Target, arsenate reductase from a Methylococcaceae bacterium: MMITIYGLTNCDTVKKARLWFDERQLEYKFHDIRSGGLTLETLKQFSARLDDWQILLNRKGMTWRKLSPEQQKCCTKIETALPLIAQNRTLMKRPVIDNGVVLLVGFDTRMYEKHLL

Starting design, a 70-residue minibinder: GRLEEAQALLREMARAPREEQMDYLDIIFEAYDFSRFTLEEVEEIIAFLRRNVPQHEEVEQDFLREFRRQ

Backbone model:
């Protein structure tokens, strides 16, 4: 089963995830989100696979901090949050790892060991 | 160290297409707490931005805001 890692190559958490895979010789495809592909449709599919879609939302970056209070309030509802993420790709946490069965968000080696080994 | 790592990312940002600027800024501000940088480090970052980033004024305000956070 092919594993896909979504993210940005320069991101610390993505580098850590790729190193974790490389050290274990686990095969994966890397999808650089700068190349596109974080469409509203894709984000809807990701969110549907999570118990809490808000886990996708990155509140720690500069993009979040630059949102107006009204835009931040839009991120309390999925129907207004996902379009905003599609327009501002760094509002999605990185990495996102898709093994075809589960979707894992962020760098979390406990979850990687549970689901990817 | 942290100053050299931040400067390396800023150099990558300066060489990248303009539409990728926020990707780099998010990477940088997620990785480092600039409120803990020394005055000397802050001055070096600002000088670096002025030399290397075409629209440095807006980015400078982002860094100054974070340096003063606390």

The site on the target combined loop residues (Leu8, Asn10, Cys11, Asn58, Lys60, Gly61, Arg94) with helical ones (Arg34, Met62, Thr63, Arg65, Lys66, Arg89, Thr90). The binder met this positively charged surface mainly through helices 2 and 4. All structures and binding outcomes here were computed rather than measured.

## Mutant 1

Glu20→Met, Asp26→Asn, Glu58→His and Glu66→Ser sharply decreased predicted affinity relative to the starting design. No reliable pose emerged. The three glutamates had formed salt bridges with target Arg34, Lys66 and Arg65, respectively, while Asp26 had hydrogen-bonded to the backbone of target Met62 and Thr63, and to Thr90. Removing four negative charges probably suited this basic site poorly.

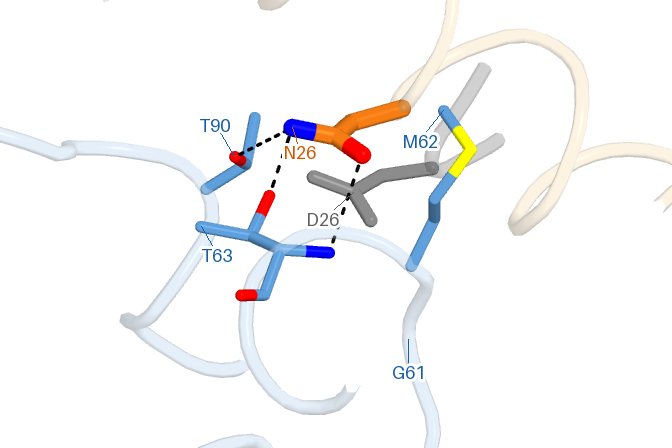
Asp26→Asn beside target Gly61, Met62, Thr63 and Thr90, with the old side chain gray, the new one orange and target residues blue. Each close-up shows one of several predicted models, with close polar atoms joined by dashes; a bond that most other predictions lack is treated as absent in the text.

## Mutant 2

With Arg50→Lys, His56→Tyr, Glu57→Ala and Glu58→Asp, the binder outperformed the starting design in silico and became the running best. The first three positions had no steady target contact before or after, and the shorter Asp58 gave up the salt bridge to target Lys66. Elsewhere, binder Tyr24 and Phe29 gained packing against target Asn10 and Arg65, while Met22 and Asp23 lost some. These contacts did not clearly explain the gain.

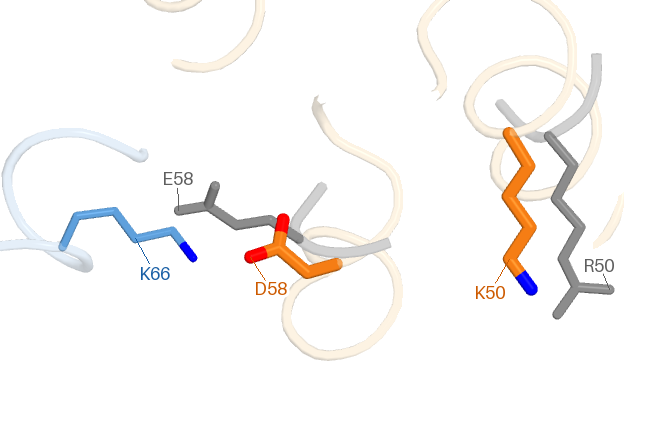
Glu58→Asp and Arg50→Lys, with target Lys66 drawn and the old binder laid onto the new pose.

## Mutant 3

Leu9→Ile, Met22→Phe, Leu25→Phe and Ile27→Val underperformed the running best badly in silico. The complex could not be modelled confidently. Binder Met22 and Leu25 had rested on target Met62, where two rigid rings may have been too bulky. Valine also shortened the side chain that had covered target Leu8, Asn10 and Cys11.

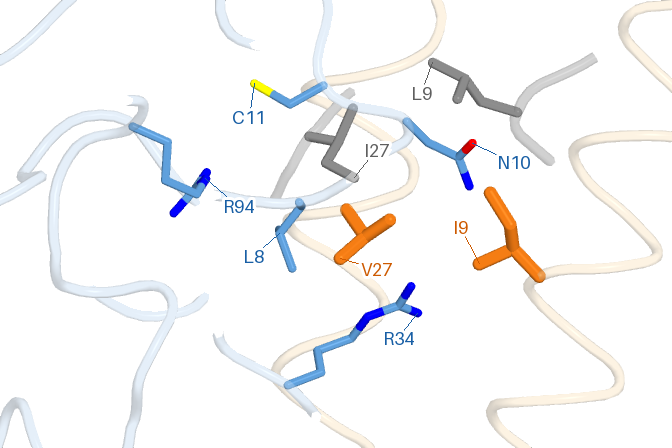
Ile27→Val and Leu9→Ile, shown with target Leu8, Asn10 and Cys11.

## Mutant 4

Predicted affinity increased with Arg2→Lys, Met22→Gln and Arg65→Glu, making this the running best. Binder position 22 traded packing on target Met62 for a hydrogen bond to target Thr63. At binder position 65, previously without a steady contact, glutamate formed a salt bridge with the target's own Arg65, as did binder Asp62. Lys2 stayed off the interface, and Glu20 lost its bridge to target Arg34. Both the new amide and the charge reversal plausibly helped.

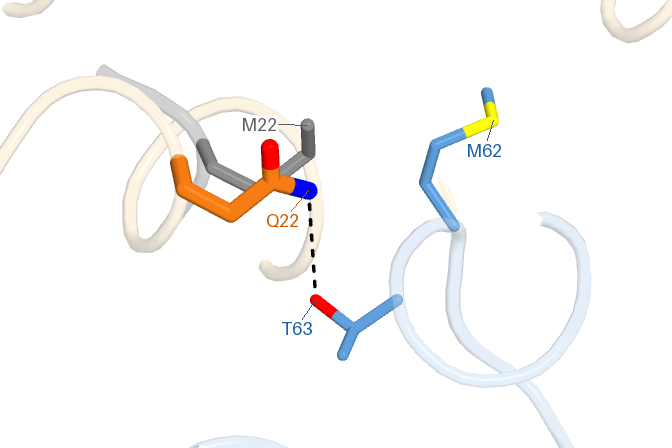
Met22→Gln next to target Met62 and Thr63.

## Mutant 5

Leu9→Ser, Asp23→Met, Leu25→Gly and Phe29→Gln caused a steep decrease in predicted affinity. The binder's position became uncertain. Methionine could not replace Asp23's salt bridge to target Arg89, and the mutations at 25 and 29 removed hydrophobic cover from target Met62. Glycine may also have loosened helix 2.

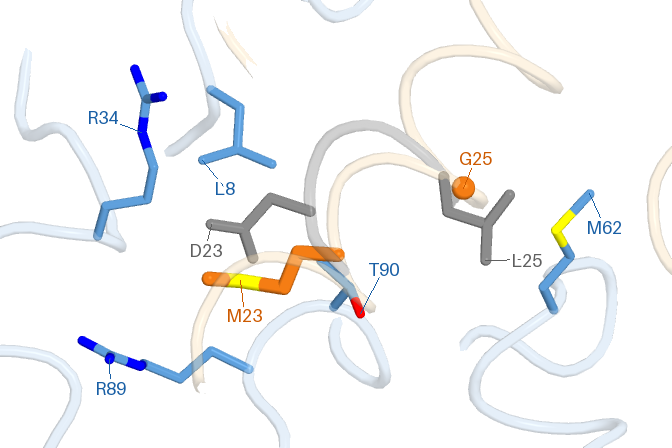
Asp23→Met and Leu25→Gly, with target Leu8, Met62, Arg89 and Thr90.

## Mutant 6

The combination of Leu9→Ser, Asp23→Phe and Ile27→Glu underperformed by a wide margin in silico. Binder Phe23 packed against target Arg89 but could not form a salt bridge. Glu27 gained one with target Arg94, yet target Asn10 lost its contacts with binder positions 9, 12 and 27. An extra ion pair apparently could not repay those losses.

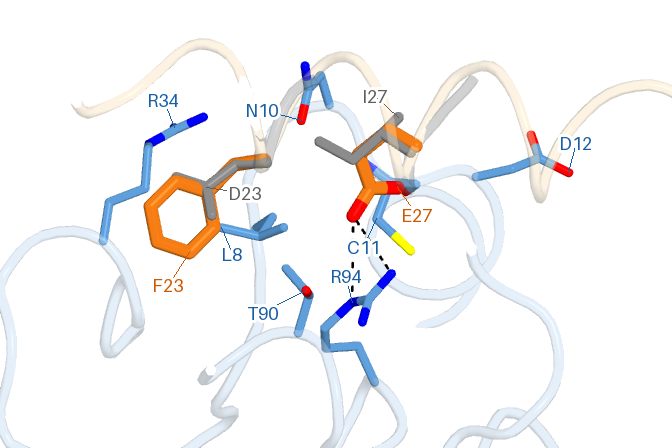
Asp23→Phe and Ile27→Glu among target Leu8, Asn10, Cys11, Thr90 and Arg94.

## Mutant 7

Glu19→Lys, Gln22→Leu and Glu66→Lys decreased predicted affinity. Binder position 19 lost its backbone hydrogen bond to target Arg89, Leu22 could only pack against target Thr63, and position 66 lost its salt bridge to target Arg65. New contacts elsewhere, including a bridge from binder Asp58 to target Lys66, did not compensate. Two added lysines were probably unwelcome near so many arginines.

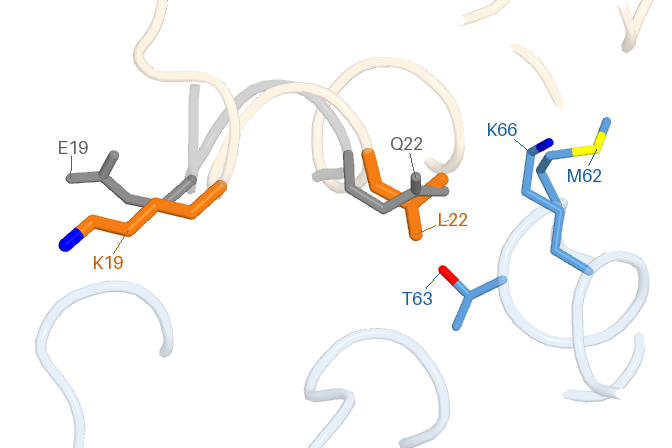
Gln22→Leu and Glu19→Lys, with target Met62, Thr63 and Lys66.

## Mutant 8

A large decrease in predicted affinity followed Leu25→Val, Asp26→Glu, Phe29→Glu and Ala31→Leu. No dependable pose was found. Glutamate kept the charge at binder position 26, but its extra carbon may have misplaced the hydrogen bonds around target Thr63. Losing Phe29 also removed a ring that had lain across target Gly61, Met62 and Arg65.

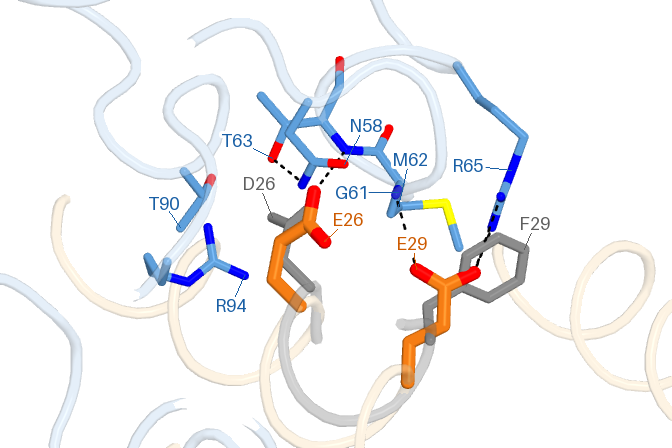
Asp26→Glu and Phe29→Glu near target Gly61, Met62, Thr63, Arg65 and Thr90.

## Mutant 9

Ile27→Phe and Phe29→Tyr fell far short of the running best in silico. Both enlarged side chains that already packed against the target, and the pose became unreliable. A ring may not have fitted beside target Asn10 and Cys11, or the added hydroxyl may have crowded the region around target Gly61.

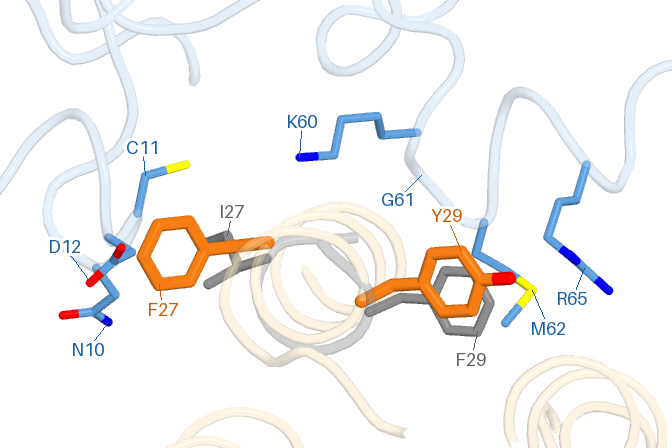
Ile27→Phe and Phe29→Tyr laid onto the earlier pose, with target Asn10, Cys11, Gly61 and Met62.

## Mutant 10

Predicted affinity decreased greatly with Ala6→Leu, Arg36→Glu and Asp62→Arg. There was no trustworthy pose. Of the three binder residues, only Asp62 had made steady target contacts, bridging both Arg65 and Lys66. Charge repulsion there was the likeliest cause, although the other mutations could have disturbed the fold.

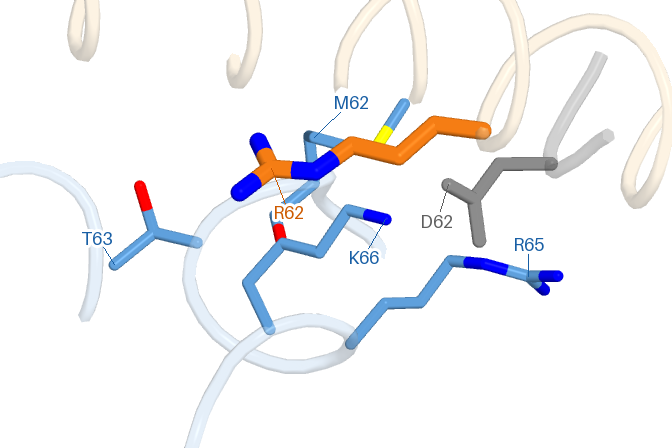
Asp62→Arg laid onto the earlier pose, beside target Met62, Arg65 and Lys66.

## Mutant 11

Glu20→Gln, Ile27→Trp, Glu30→Gln and Glu65→Gln heavily underperformed in silico. The model could not place the binder with confidence. Amides at binder positions 30 and 65 removed the charges that had paired with target Arg94 and Arg65, and tryptophan was probably too large for Ile27's place beside target Cys11.

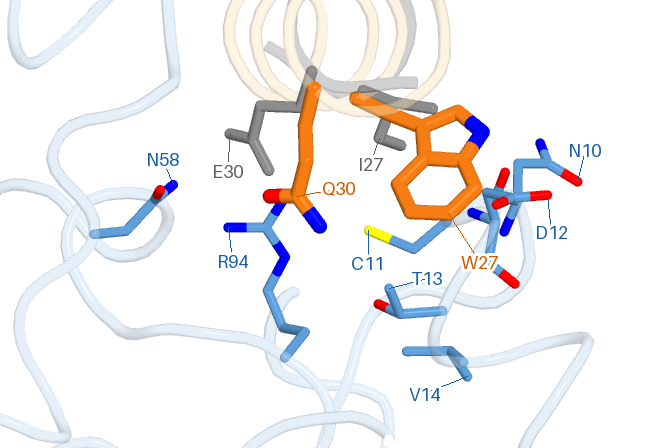
Glu30→Gln and Ile27→Trp laid onto the earlier pose, with target Asn10, Cys11, Asn58 and Arg94.

## Mutant 12

With Glu19→Gln and Glu20→Tyr, predicted affinity decreased. Binder Gln19 kept the backbone hydrogen bond to target Arg89, and Tyr20 packed against Arg89 as well as Arg34, but binder Asp23 slipped off target Thr90. The two glutamates may have supplied useful attraction even without salt bridges.

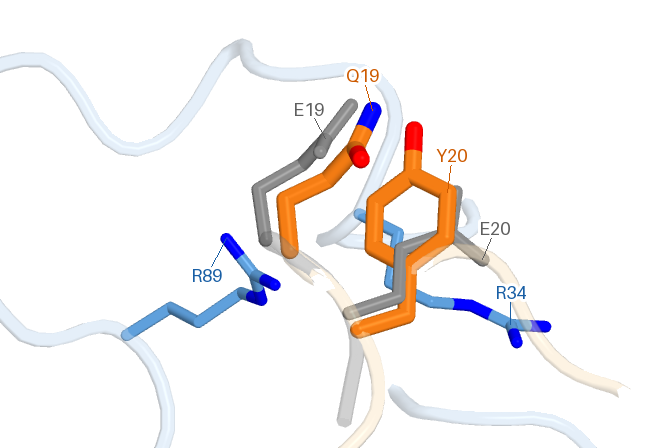
Glu20→Tyr and Glu19→Gln beside target Arg34 and Arg89.

## Mutant 13

Leu9→Thr, Phe63→Val and Glu66→Gln strongly decreased predicted affinity. All three binder positions lost their steady contacts, with target Asn10, Met62 and Arg65, respectively. Binder Gln22's hydrogen bond and some packing by Phe29 and Glu30 went too, suggesting that the damage spread to helix 2.

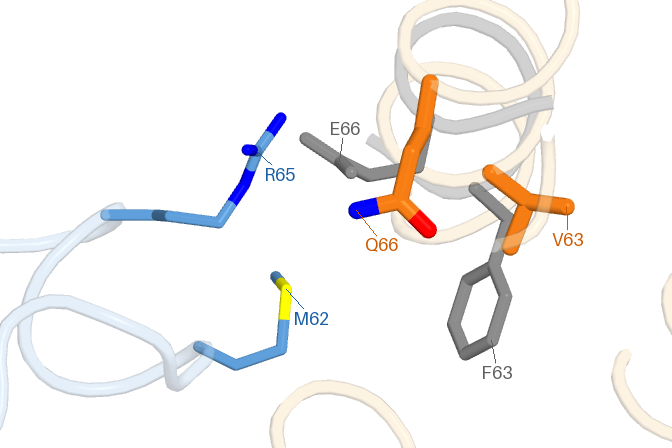
Glu66→Gln and Phe63→Val near target Met62 and Arg65.

## Mutant 14

Tyr24→Trp, Asp26→Ala, Phe29→Ile and Glu66→Tyr underperformed severely in silico. No convincing pose remained. Alanine could not reproduce Asp26's side-chain hydrogen bonds at the start of the target helix bearing Met62 and Thr63, where exposed backbone NH groups would suit a carboxylate. The binder also gave up the ring at 29 and the acid at 66, both partners of target Arg65.

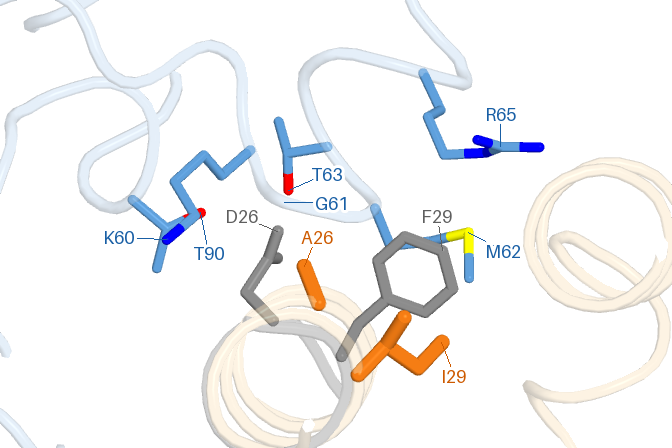
Asp26→Ala and Phe29→Ile laid onto the earlier pose, with target Gly61, Met62, Thr63 and Thr90.

## Mutant 15

For Phe29→Tyr, Glu30→Leu and Glu65→Ile, predicted affinity decreased drastically. The pose was again uncertain. Binder Glu30 had hydrogen-bonded to target Asn58 and bridged to Arg94, neither of which a leucine side chain could do. Isoleucine likewise offered target Arg65 no opposing charge.

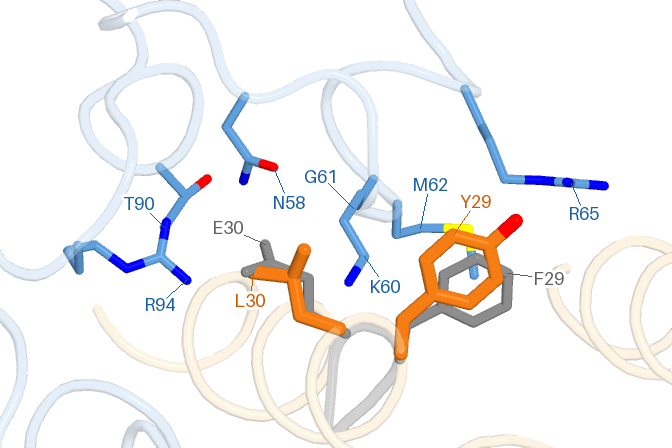
Glu30→Leu and Phe29→Tyr laid onto the earlier pose, with target Asn58, Gly61, Arg65 and Arg94.

## Mutant 16

Leu9→Gln and Glu30→Pro left the binder far behind the running best in silico. Binder Gln9 gained a hydrogen bond to target Asn10, but Glu12 lost its own. Pro30 only grazed target Lys60, abandoning Asn58 and Arg94. Proline may also have distorted helix 2, since neighboring Ile27 and Phe29 each lost some packing.

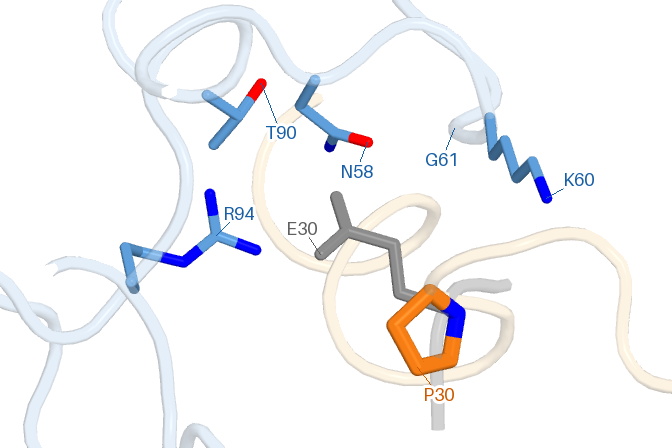
Glu30→Pro beside target Asn58, Lys60, Gly61 and Arg94.

## Mutant 17

Gln7→Met and Leu25→Ile increased predicted affinity, and this mutant became the running best. Binder position 7 had no steady target contact either way, and Ile25 packed on target Met62 as leucine had. Binder Asp58 gained a backbone hydrogen bond with target Lys66. A subtle repacking may have helped, but the contacts did not show which mutation mattered.

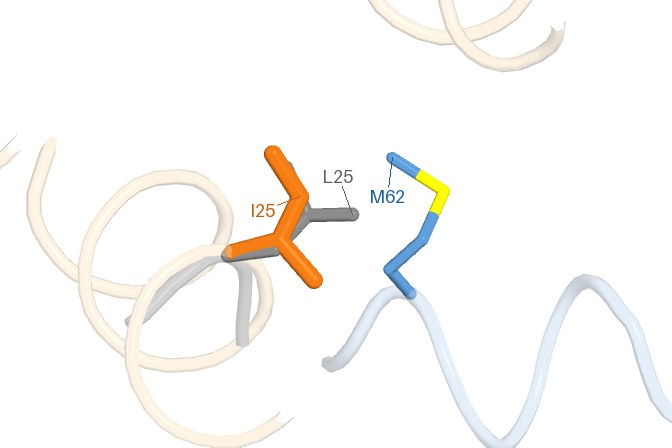
Leu25→Ile against target Met62.

## Mutant 18

Glu20→Gln, Ile27→Tyr and Asp62→Glu underperformed the running best by far in silico. The prediction gave no reliable pose. Like phenylalanine and tryptophan, tyrosine may have been too bulky against target Leu8, Asn10 and Cys11. Lengthening binder Asp62 could also have upset its salt bridges to target Arg65 and Lys66.

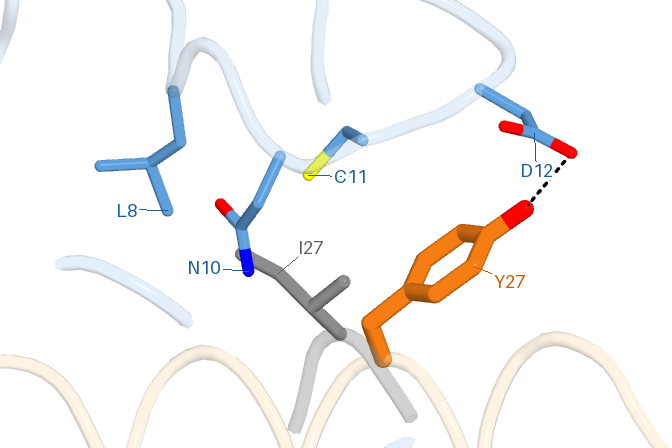
Ile27→Tyr beside target Leu8, Asn10, Cys11 and Asp12.

## The overall best

Mutant 17, which carried forward the mutations of mutants 2 and 4, far outperformed the starting design in silico and had a confidently modelled interface.

Final sequence: GKLEEAMALLREMARAPREEQQDYIDIIFEAYDFSRFTLEEVEEIIAFLKRNVPQYADVEQDFLEEFRRQ

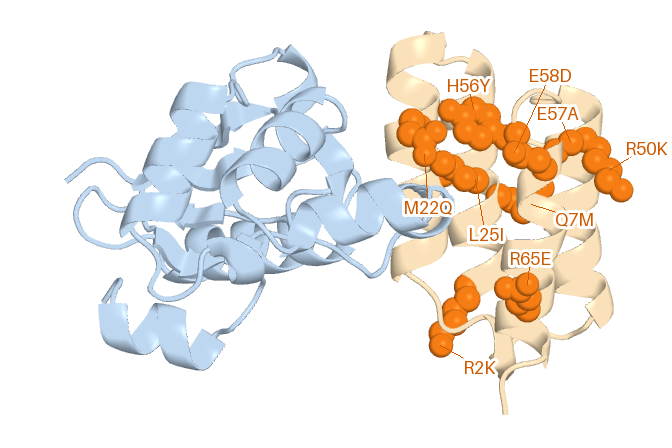
The final complex, with the target pale blue, the binder pale orange and side chains that differ from the start as orange spheres.

## What this target wants

Every mutant combined several mutations, so preferences at single positions were inferred. The predictions favored an acidic binder face. On helix 2, that meant Asp23 for target Arg89, Asp26 for the Met62–Thr63 backbone and Thr90, and Glu30 for Asn58 and Arg94. On helix 4, binder Asp62, Glu65 and Glu66 gathered around target Arg65, with Asp62 also reaching Lys66.

They also favored well-fitted hydrophobic side chains: binder Ile25, Phe29, Val59 and Phe63 around target Met62, Ile27 against target Leu8, Asn10 and Cys11, and Leu9 against target Asn10. Binder Gln22 and Glu12 added hydrogen bonds to target Thr63 and Asn10.

The predictions argued against neutralizing or reversing these acids, or those at binder positions 19 and 20. They also disfavored aromatic rings at 27, replacements for Asp26 or Phe29, and glycine or proline within helix 2.